Side-chain swaps in a minibinder against an actinomycete ATPase domain protein

The target is a histidine kinase-like ATPase domain-containing protein from Actinomycetes. The site is a largely helical surface where leucines and valines sit among charged and polar side chains, and the binder is a 64-residue minibinder. All structures and binding effects here are model predictions, so please don't take them as experimental results.

Target sequence: MGIAGRSGERLDLVLPEGVLPLADVRAEVRDLLQGMHENVVVDVLVVATELVSNAYHHAAPPRRARVLRLPEREVVRVEVDDGTPGRFPQLGRMGFRGRRQRGLLLVNGLAQVWGHNRLPDLKTVWADVSTVR

Starting binder sequence: MSLKEAGEQFEELVKSRGFTGKQTRLAVNVFKEAYKAFYKELLKSNKIVHEFQEFMADRMKEWL

Predicted starting complex, target first:
Amino acid sequence: MGIAGRSGERLDLVLPEGVLPLADVRAEVRDLLQGMHENVVVDVLVVATELVSNAYHHAAPPRRARVLRLPEREVVRVEVDDGTPGRFPQLGRMGFRGRRQRGLLLVNGLAQVWGHNRLPDLKTVWADVSTVR
Amino acid sequence: MSLKEAGEQFEELVKSRGFTGKQTRLAVNVFKEAYKAFYKELLKSNKIVHEFQEFMADRMKEWL
């Protein structure tokens, strides 16, 4: 996993082909969110790892993640890009018992709002996690 | 099953899996938030609640 950029408010990660880098993603997210309420940090960790996992299990490279502290909107924004613009995350056709997409149901439950954007050569799945506790 | 009952069962589950006191507190907080989001489905059956508890414990084990 490569770090493409970092500041006190932004983390930008190049995600490797092959092995799912969840431990590294968690470490970088924890570092970005130092000083935040523990419940916020854990919610963001869950959302970020589920979105990254979704990109590996249901989409193709290239994959990239961004985590943004947006205090003016009182959220942490998680974004994950993948190379499958025509394949969108689908919620809830089978509810929680539908074994696939359980991670996206968790994102839907923990995020204030989430969605996706389609671009010509990639898709971004994004989520806003409230920092208000 | 109520949120309170489900949360207490989940707390016992994660403790039995070796979560620390801090990990247990954080895991239960996330569980309760997620439970509210799945409220309508989870209230239909205790079997679904138990499946959700196991799913959450497995996920939280990796993150905490």

The binder starts with its second and third helices against the target. They cover the target's hydrophobic Val42, Val46, Phe96, Leu105, Leu106 and Leu110 and form salt bridges with its Glu38, Glu50, Arg97 and Arg133. Each candidate makes one swap in the baseline, meaning the best design so far, and is compared with it.

Swapping Met60 to Ile on the binder sends predicted binding down from the baseline. The methionine, in helix 3, only grazes the target's Val46, and the variant has no reliable docked pose. So light a contact explains little, though a stiff, beta-branched side chain may fit less easily than a flexible one.

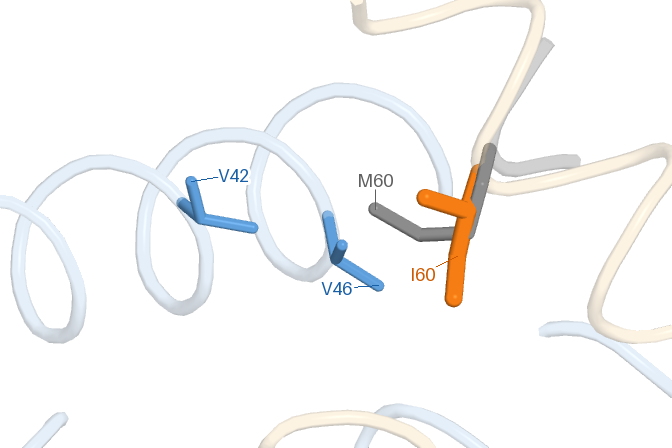
Binder Met60 to Ile, with the old side chain gray, the new one orange and target Val42 and Val46 blue. Only one of the repeated predictions is pictured each time, with dashes for its possible hydrogen bonds; some don't hold up in repeat predictions, and the text doesn't count them.

With Glu33 to Leu, the modelled grip neither tightens nor loosens. This helix 2 glutamate pairs with the target's Arg133 but also lies near the like charge of its Asp43. Leucine drops both interactions and rests on target Leu110, while binder Val30 loses touch with target Val42. The gains and losses may simply cancel.

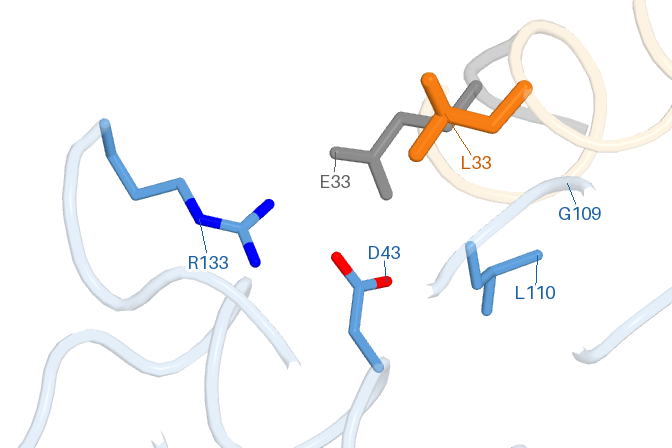
Glu33 to Leu beside target Asp43, Gly109, Leu110 and Arg133.

Predicted binding with Glu33 to Asn holds. The short, neutral amide only brushes the target's Asp43, Gly109, Leu110 and Arg133. Since greasy and polar replacements both match glutamate, its mix of attraction and repulsion probably adds up to very little. Glu33 stays.

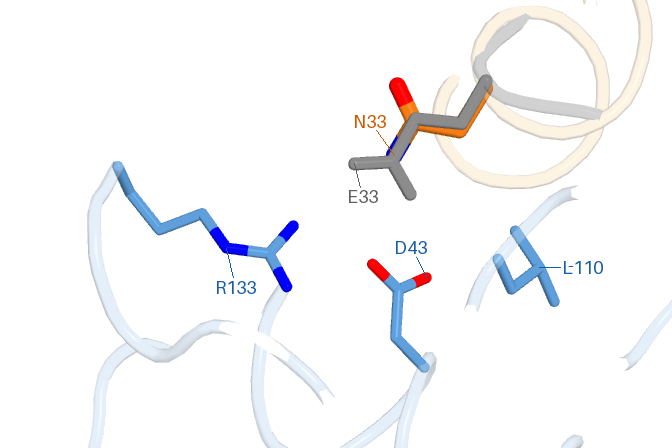
Glu33 to Asn with target Asp43, Leu110 and Arg133.

Phe55 to Tyr leaves computed binding level with the baseline. From helix 3, the phenylalanine lies against the target's Phe96, Arg102 and Leu106. Tyrosine lets go of Leu106 but keeps the rest, which suggests that the ring still does its job with a hydroxyl attached.

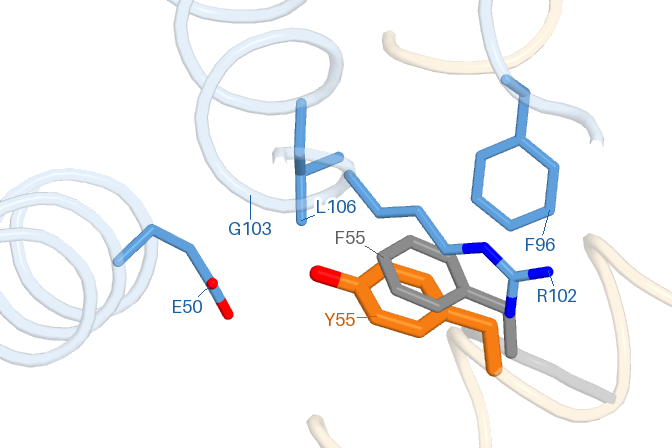
Phe55 to Tyr among target Glu50, Phe96, Arg102, Gly103 and Leu106.

The predicted grip of the Val30 to Ile candidate loosens. Valine, in helix 2, nestles against the target's Val42 and Leu110, whereas the isoleucine version cannot be placed with confidence. Both residues are hydrophobic and beta-branched, so the likely trouble is a lack of room for the extra carbon.

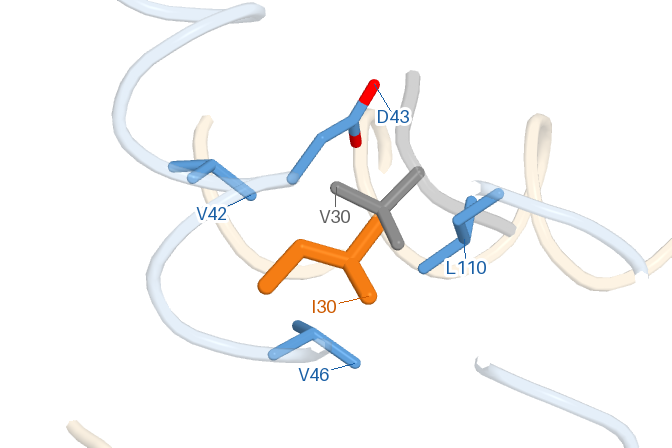
Val30 to Ile facing target Val42, Asp43, Val46 and Leu110.

Binding with Lys47 to Tyr is expected to hold. The swap removes a helix 3 positive charge from beside the target's Arg97, which sounds helpful. However, the tyrosine hardly reaches that arginine, and binder Ile48 stops leaning on it, perhaps offsetting any relief.

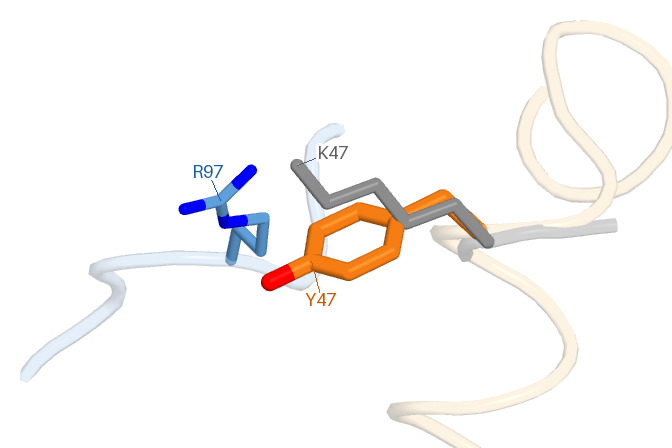
Lys47 to Tyr next to target Arg97.

Val30 to Phe takes predicted binding below the baseline. No dependable pose emerges to replace valine's fit against target Val42 and Leu110. Taken with the isoleucine result, this points to a snug space where more hydrophobic bulk gets in the way.

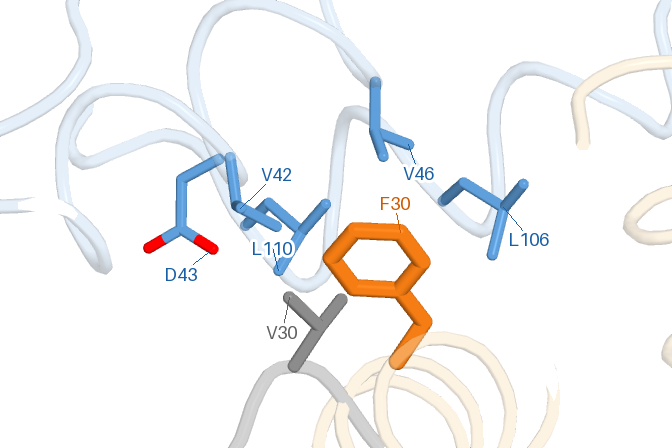
Val30 to Phe with target Val42, Asp43, Val46, Leu106 and Leu110.

With Leu64 to Asp, the computed grip loosens. The binder's last residue, just past helix 3, covers the target's Val42, and the variant's placement is uncertain. Aspartate presumably suits this spot poorly because a carboxylate prefers water to a valine's nonpolar surface.

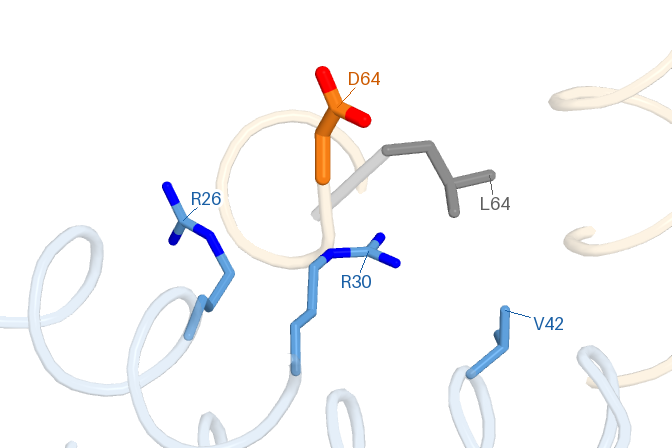
Leu64 to Asp near target Arg26, Arg30 and Val42.

Predicted binding with Phe52 to His worsens sharply. The helix 3 phenylalanine meets the target's Phe96, and the histidine candidate finds no convincing pose. A reasonable reading is that the smaller, more polar ring cannot supply the hydrophobic bulk needed here, whether for the interface or for the binder's own fold.

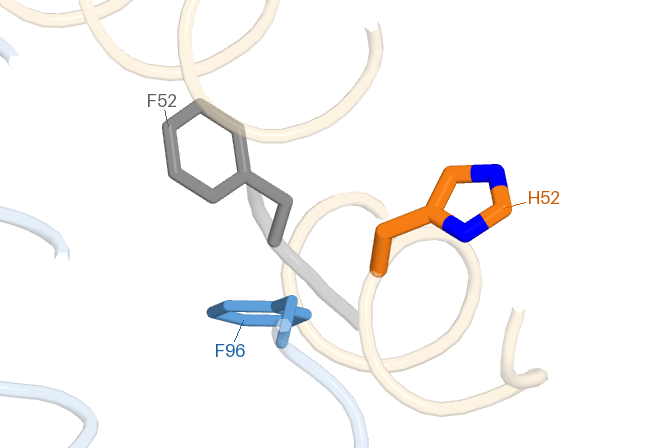
Phe52 to His, overlaid on the baseline's pose, with target Phe96.

Ile48 to Leu keeps modelled binding flat against the baseline. Either isomer lies along the target's Arg97 from helix 3, so the position of the branch seems to matter little here.

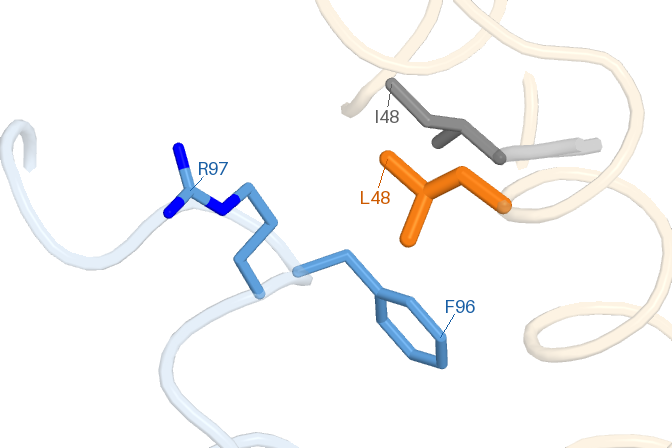
Ile48 to Leu beside target Phe96 and Arg97.

The Ala37 to Leu candidate is predicted to grip neither more nor less tightly. Both side chains sit on the target's Gly109 from helix 2, but other contacts shift. Binder Glu62 picks up target Leu22, while binder Lys22, Val30 and Glu41 part from target Glu38, Leu110 and Gly95, respectively. The bulk seems to rearrange the interface for no net gain, and the starting design remains the baseline.

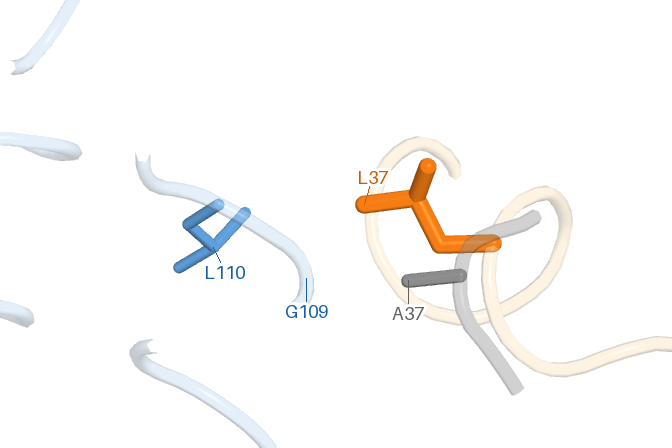
Ala37 to Leu against target Gly109 and Leu110.

Predicted binding with Trp63 to Ile improves greatly. The tryptophan, at the end of helix 3, contacts the target's Val46 and Thr49 and makes a backbone hydrogen bond to its Arg30. Isoleucine keeps all of that and also reaches target Arg26 and Leu45. Binder Met60 now settles onto target Val46, although binder Asn29 loses its packing against target Asn39.

So the smaller residue touches more of the site. The likely explanation is that a compact aliphatic group fits among these helical side chains better than a broad, flat indole, letting the end of the helix seat more closely. This candidate becomes the baseline.

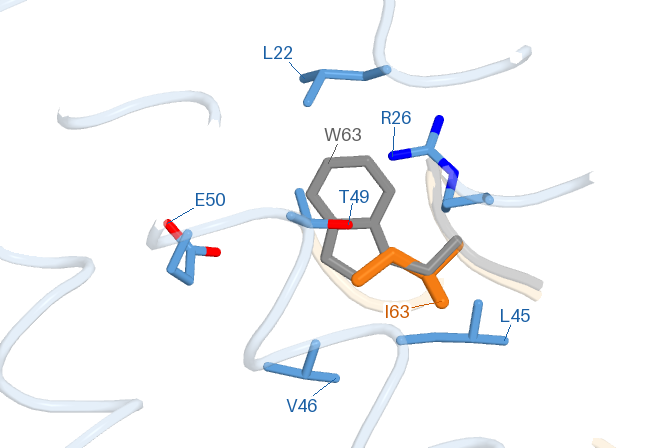
Trp63 to Ile among target Leu22, Arg26, Leu45, Val46, Thr49 and Glu50.

Arg59 to Pro drives computed binding far below the new baseline. The arginine lies against the target's Glu50 and forms a salt bridge with it, and the proline version has no trustworthy pose. Proline removes that pairing, but it also lacks the backbone NH that a helix needs, so distortion of helix 3 is a strong suspect.

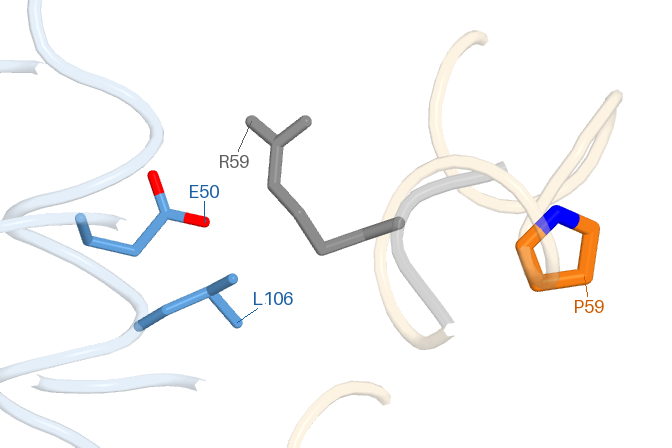
Arg59 to Pro, overlaid on the baseline's pose, with target Glu50 and Leu106.

With Leu26 to Gln, the expected grip is about unchanged. Leucine, in helix 2, touches the target's Glu38 and Val42, and glutamine retains only Val42. Elsewhere, binder Glu41 gains hydrogen bonds to the backbone of target Phe96 and Arg97. Glutamine's methylenes may be enough to cover the valine.

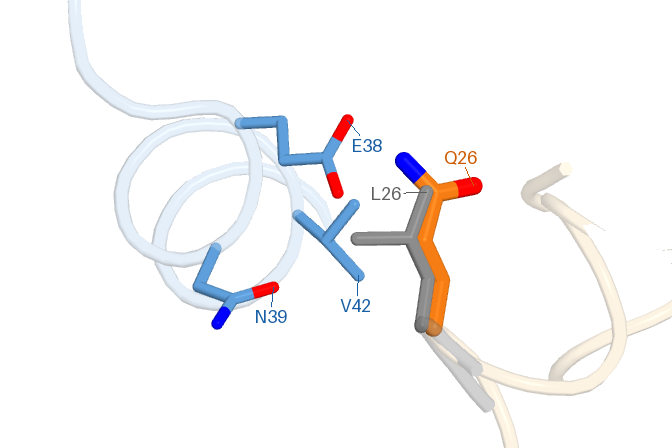
Leu26 to Gln facing target Glu38, Asn39 and Val42.

Modelled binding with Phe52 to Tyr holds. The ring leaves the target's Phe96 and just skims its Leu106. Binder Asn29 also loses its hydrogen bond to target Asn39, and binder Ile48 and Ile63 come off target Arg97 and Thr49. Given how histidine fares, a large six-membered ring appears to matter more than the particular contact with Phe96.

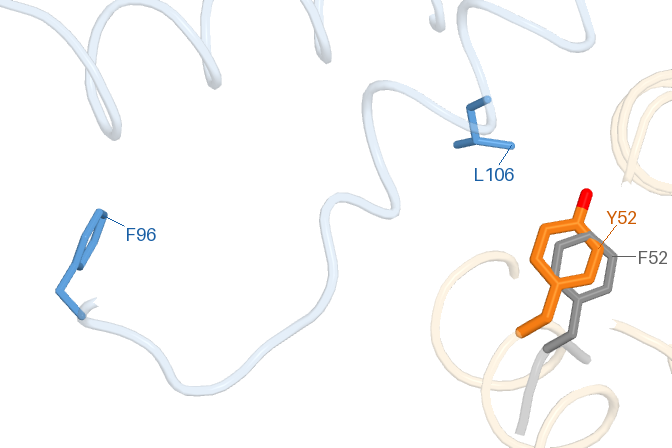
Phe52 to Tyr with target Phe96 and Leu106.

Phe38 to Asn raises predicted binding above the baseline. Phenylalanine, in helix 2, simply rests on the target's Leu105. Asparagine keeps that contact and adds hydrogen bonds to the Leu105 backbone and to target Asn108. Binder Phe52 gains packing against target Arg102 and Leu105, as does binder Phe55 against target Gly103. In exchange, binder Asn29, Ile48 and Ile63 lose their links to target Asn39, Arg97 and Thr49, respectively.

An amide can satisfy polar groups that a phenyl ring cannot, and its smaller size may let the binder's aromatic residues move in. Asn38 joins Ile63 in the baseline.

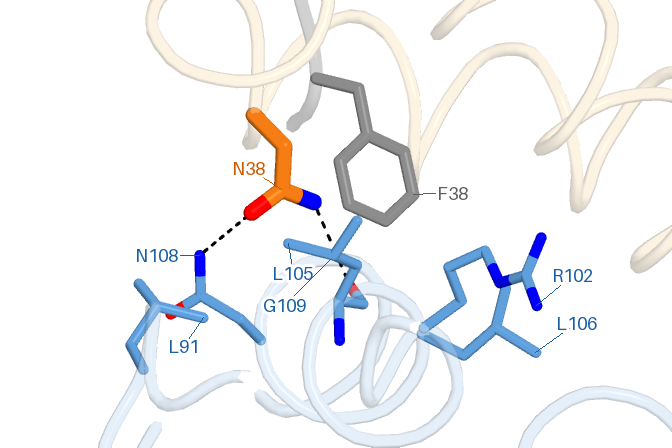
Phe38 to Asn among target Leu91, Arg102, Leu105, Leu106, Asn108 and Gly109.

The computed grip of the Leu26 to His candidate neither tightens nor loosens. Histidine covers the target's Glu38, Asn39 and Val42, as leucine does in this baseline, and adds a hydrogen bond to Asn39. Binder Ala37 gains a backbone hydrogen bond to target Asn108 and binder Ile63 regains target Thr49, but binder Phe52 slips off target Arg102 and Leu106. The lost packing may offset the new bonds, and Leu26 stays.

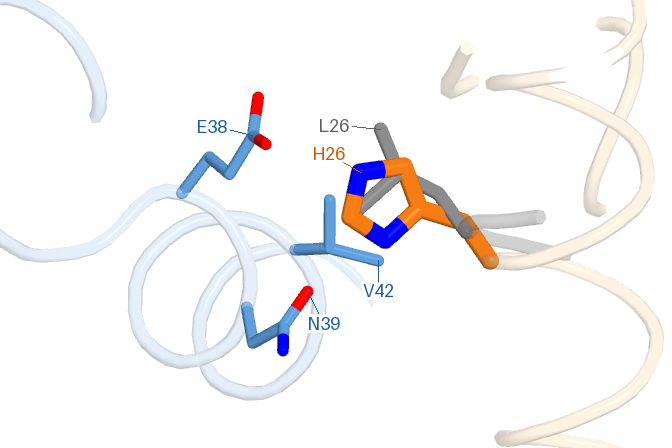
Leu26 to His beside target Glu38, Asn39 and Val42.

Binding with Arg59 to Glu is predicted to hold. Arginine lies across the target's Thr49 and Glu50 and pairs with the latter. Glutamate faces repulsion from Glu50 but finds its own partner in target Arg99. Binder Ala37 and Ile63 pick up target Gly109 and Thr49, while binder Phe52 loses target Arg102. With both charges within reach, either sign seems workable, which supports blaming the backbone for the proline result.

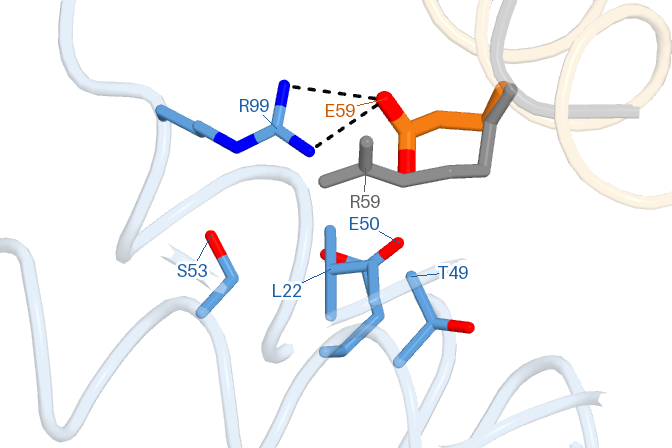
Arg59 to Glu with target Leu22, Thr49, Glu50, Ser53 and Arg99.

Lys22 to Glu leaves predicted binding flat relative to the baseline. The helix 2 lysine forms a salt bridge with the target's Glu38, whereas glutamate makes no lasting contact. That bridge is probably worth little, as is common for ion pairs exposed to water.

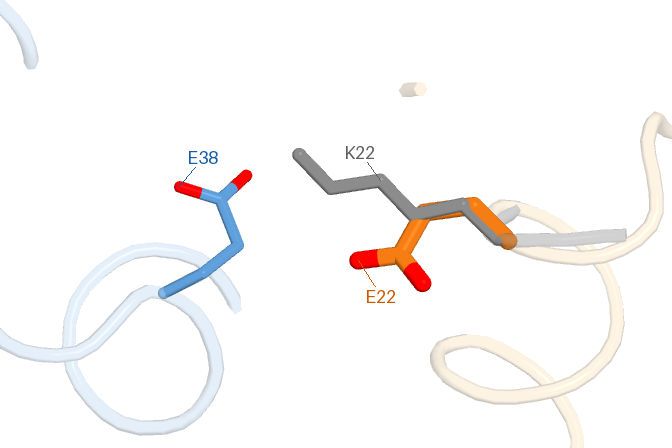
Lys22 to Glu near target Glu38.

The best design overall carries Trp63 to Ile and Phe38 to Asn. It is predicted to bind far better than the start, and its interface is modelled with confidence.

Final binder sequence: MSLKEAGEQFEELVKSRGFTGKQTRLAVNVFKEAYKANYKELLKSNKIVHEFQEFMADRMKEIL

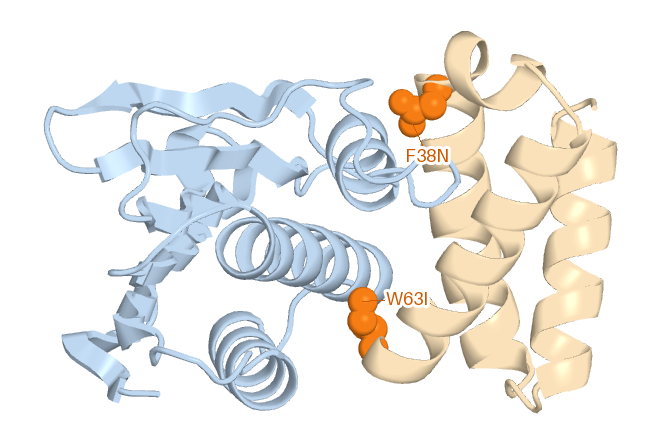
The final complex, with the target pale blue, the binder pale orange and the swapped side chains, Asn38 and Ile63, as orange spheres.

For this target, the predictions favor close-fitting hydrophobic side chains with a well-placed polar one. At binder position 63, they prefer a compact aliphatic residue against target Arg26, Leu45 and Val46, flanked by the binder's flexible Met60 and nonpolar Leu64. At position 38, they prefer a small amide that can hydrogen bond to target Asn108 and the Leu105 backbone. Positions 52 and 55 carry large aromatic rings over target Arg102 and Leu106, with phenylalanine or tyrosine acceptable, and position 30 does best as a valine against target Leu110.

Binder positions 22, 26, 33, 37, 47 and 48 tolerate the swaps tried, and position 59 accepts either charge, so adjusting salt bridges offers little predicted benefit. The things to avoid are extra bulk at 30, histidine at 52, proline within the helix at 59, isoleucine at 60 and aspartate in place of the leucine at 64.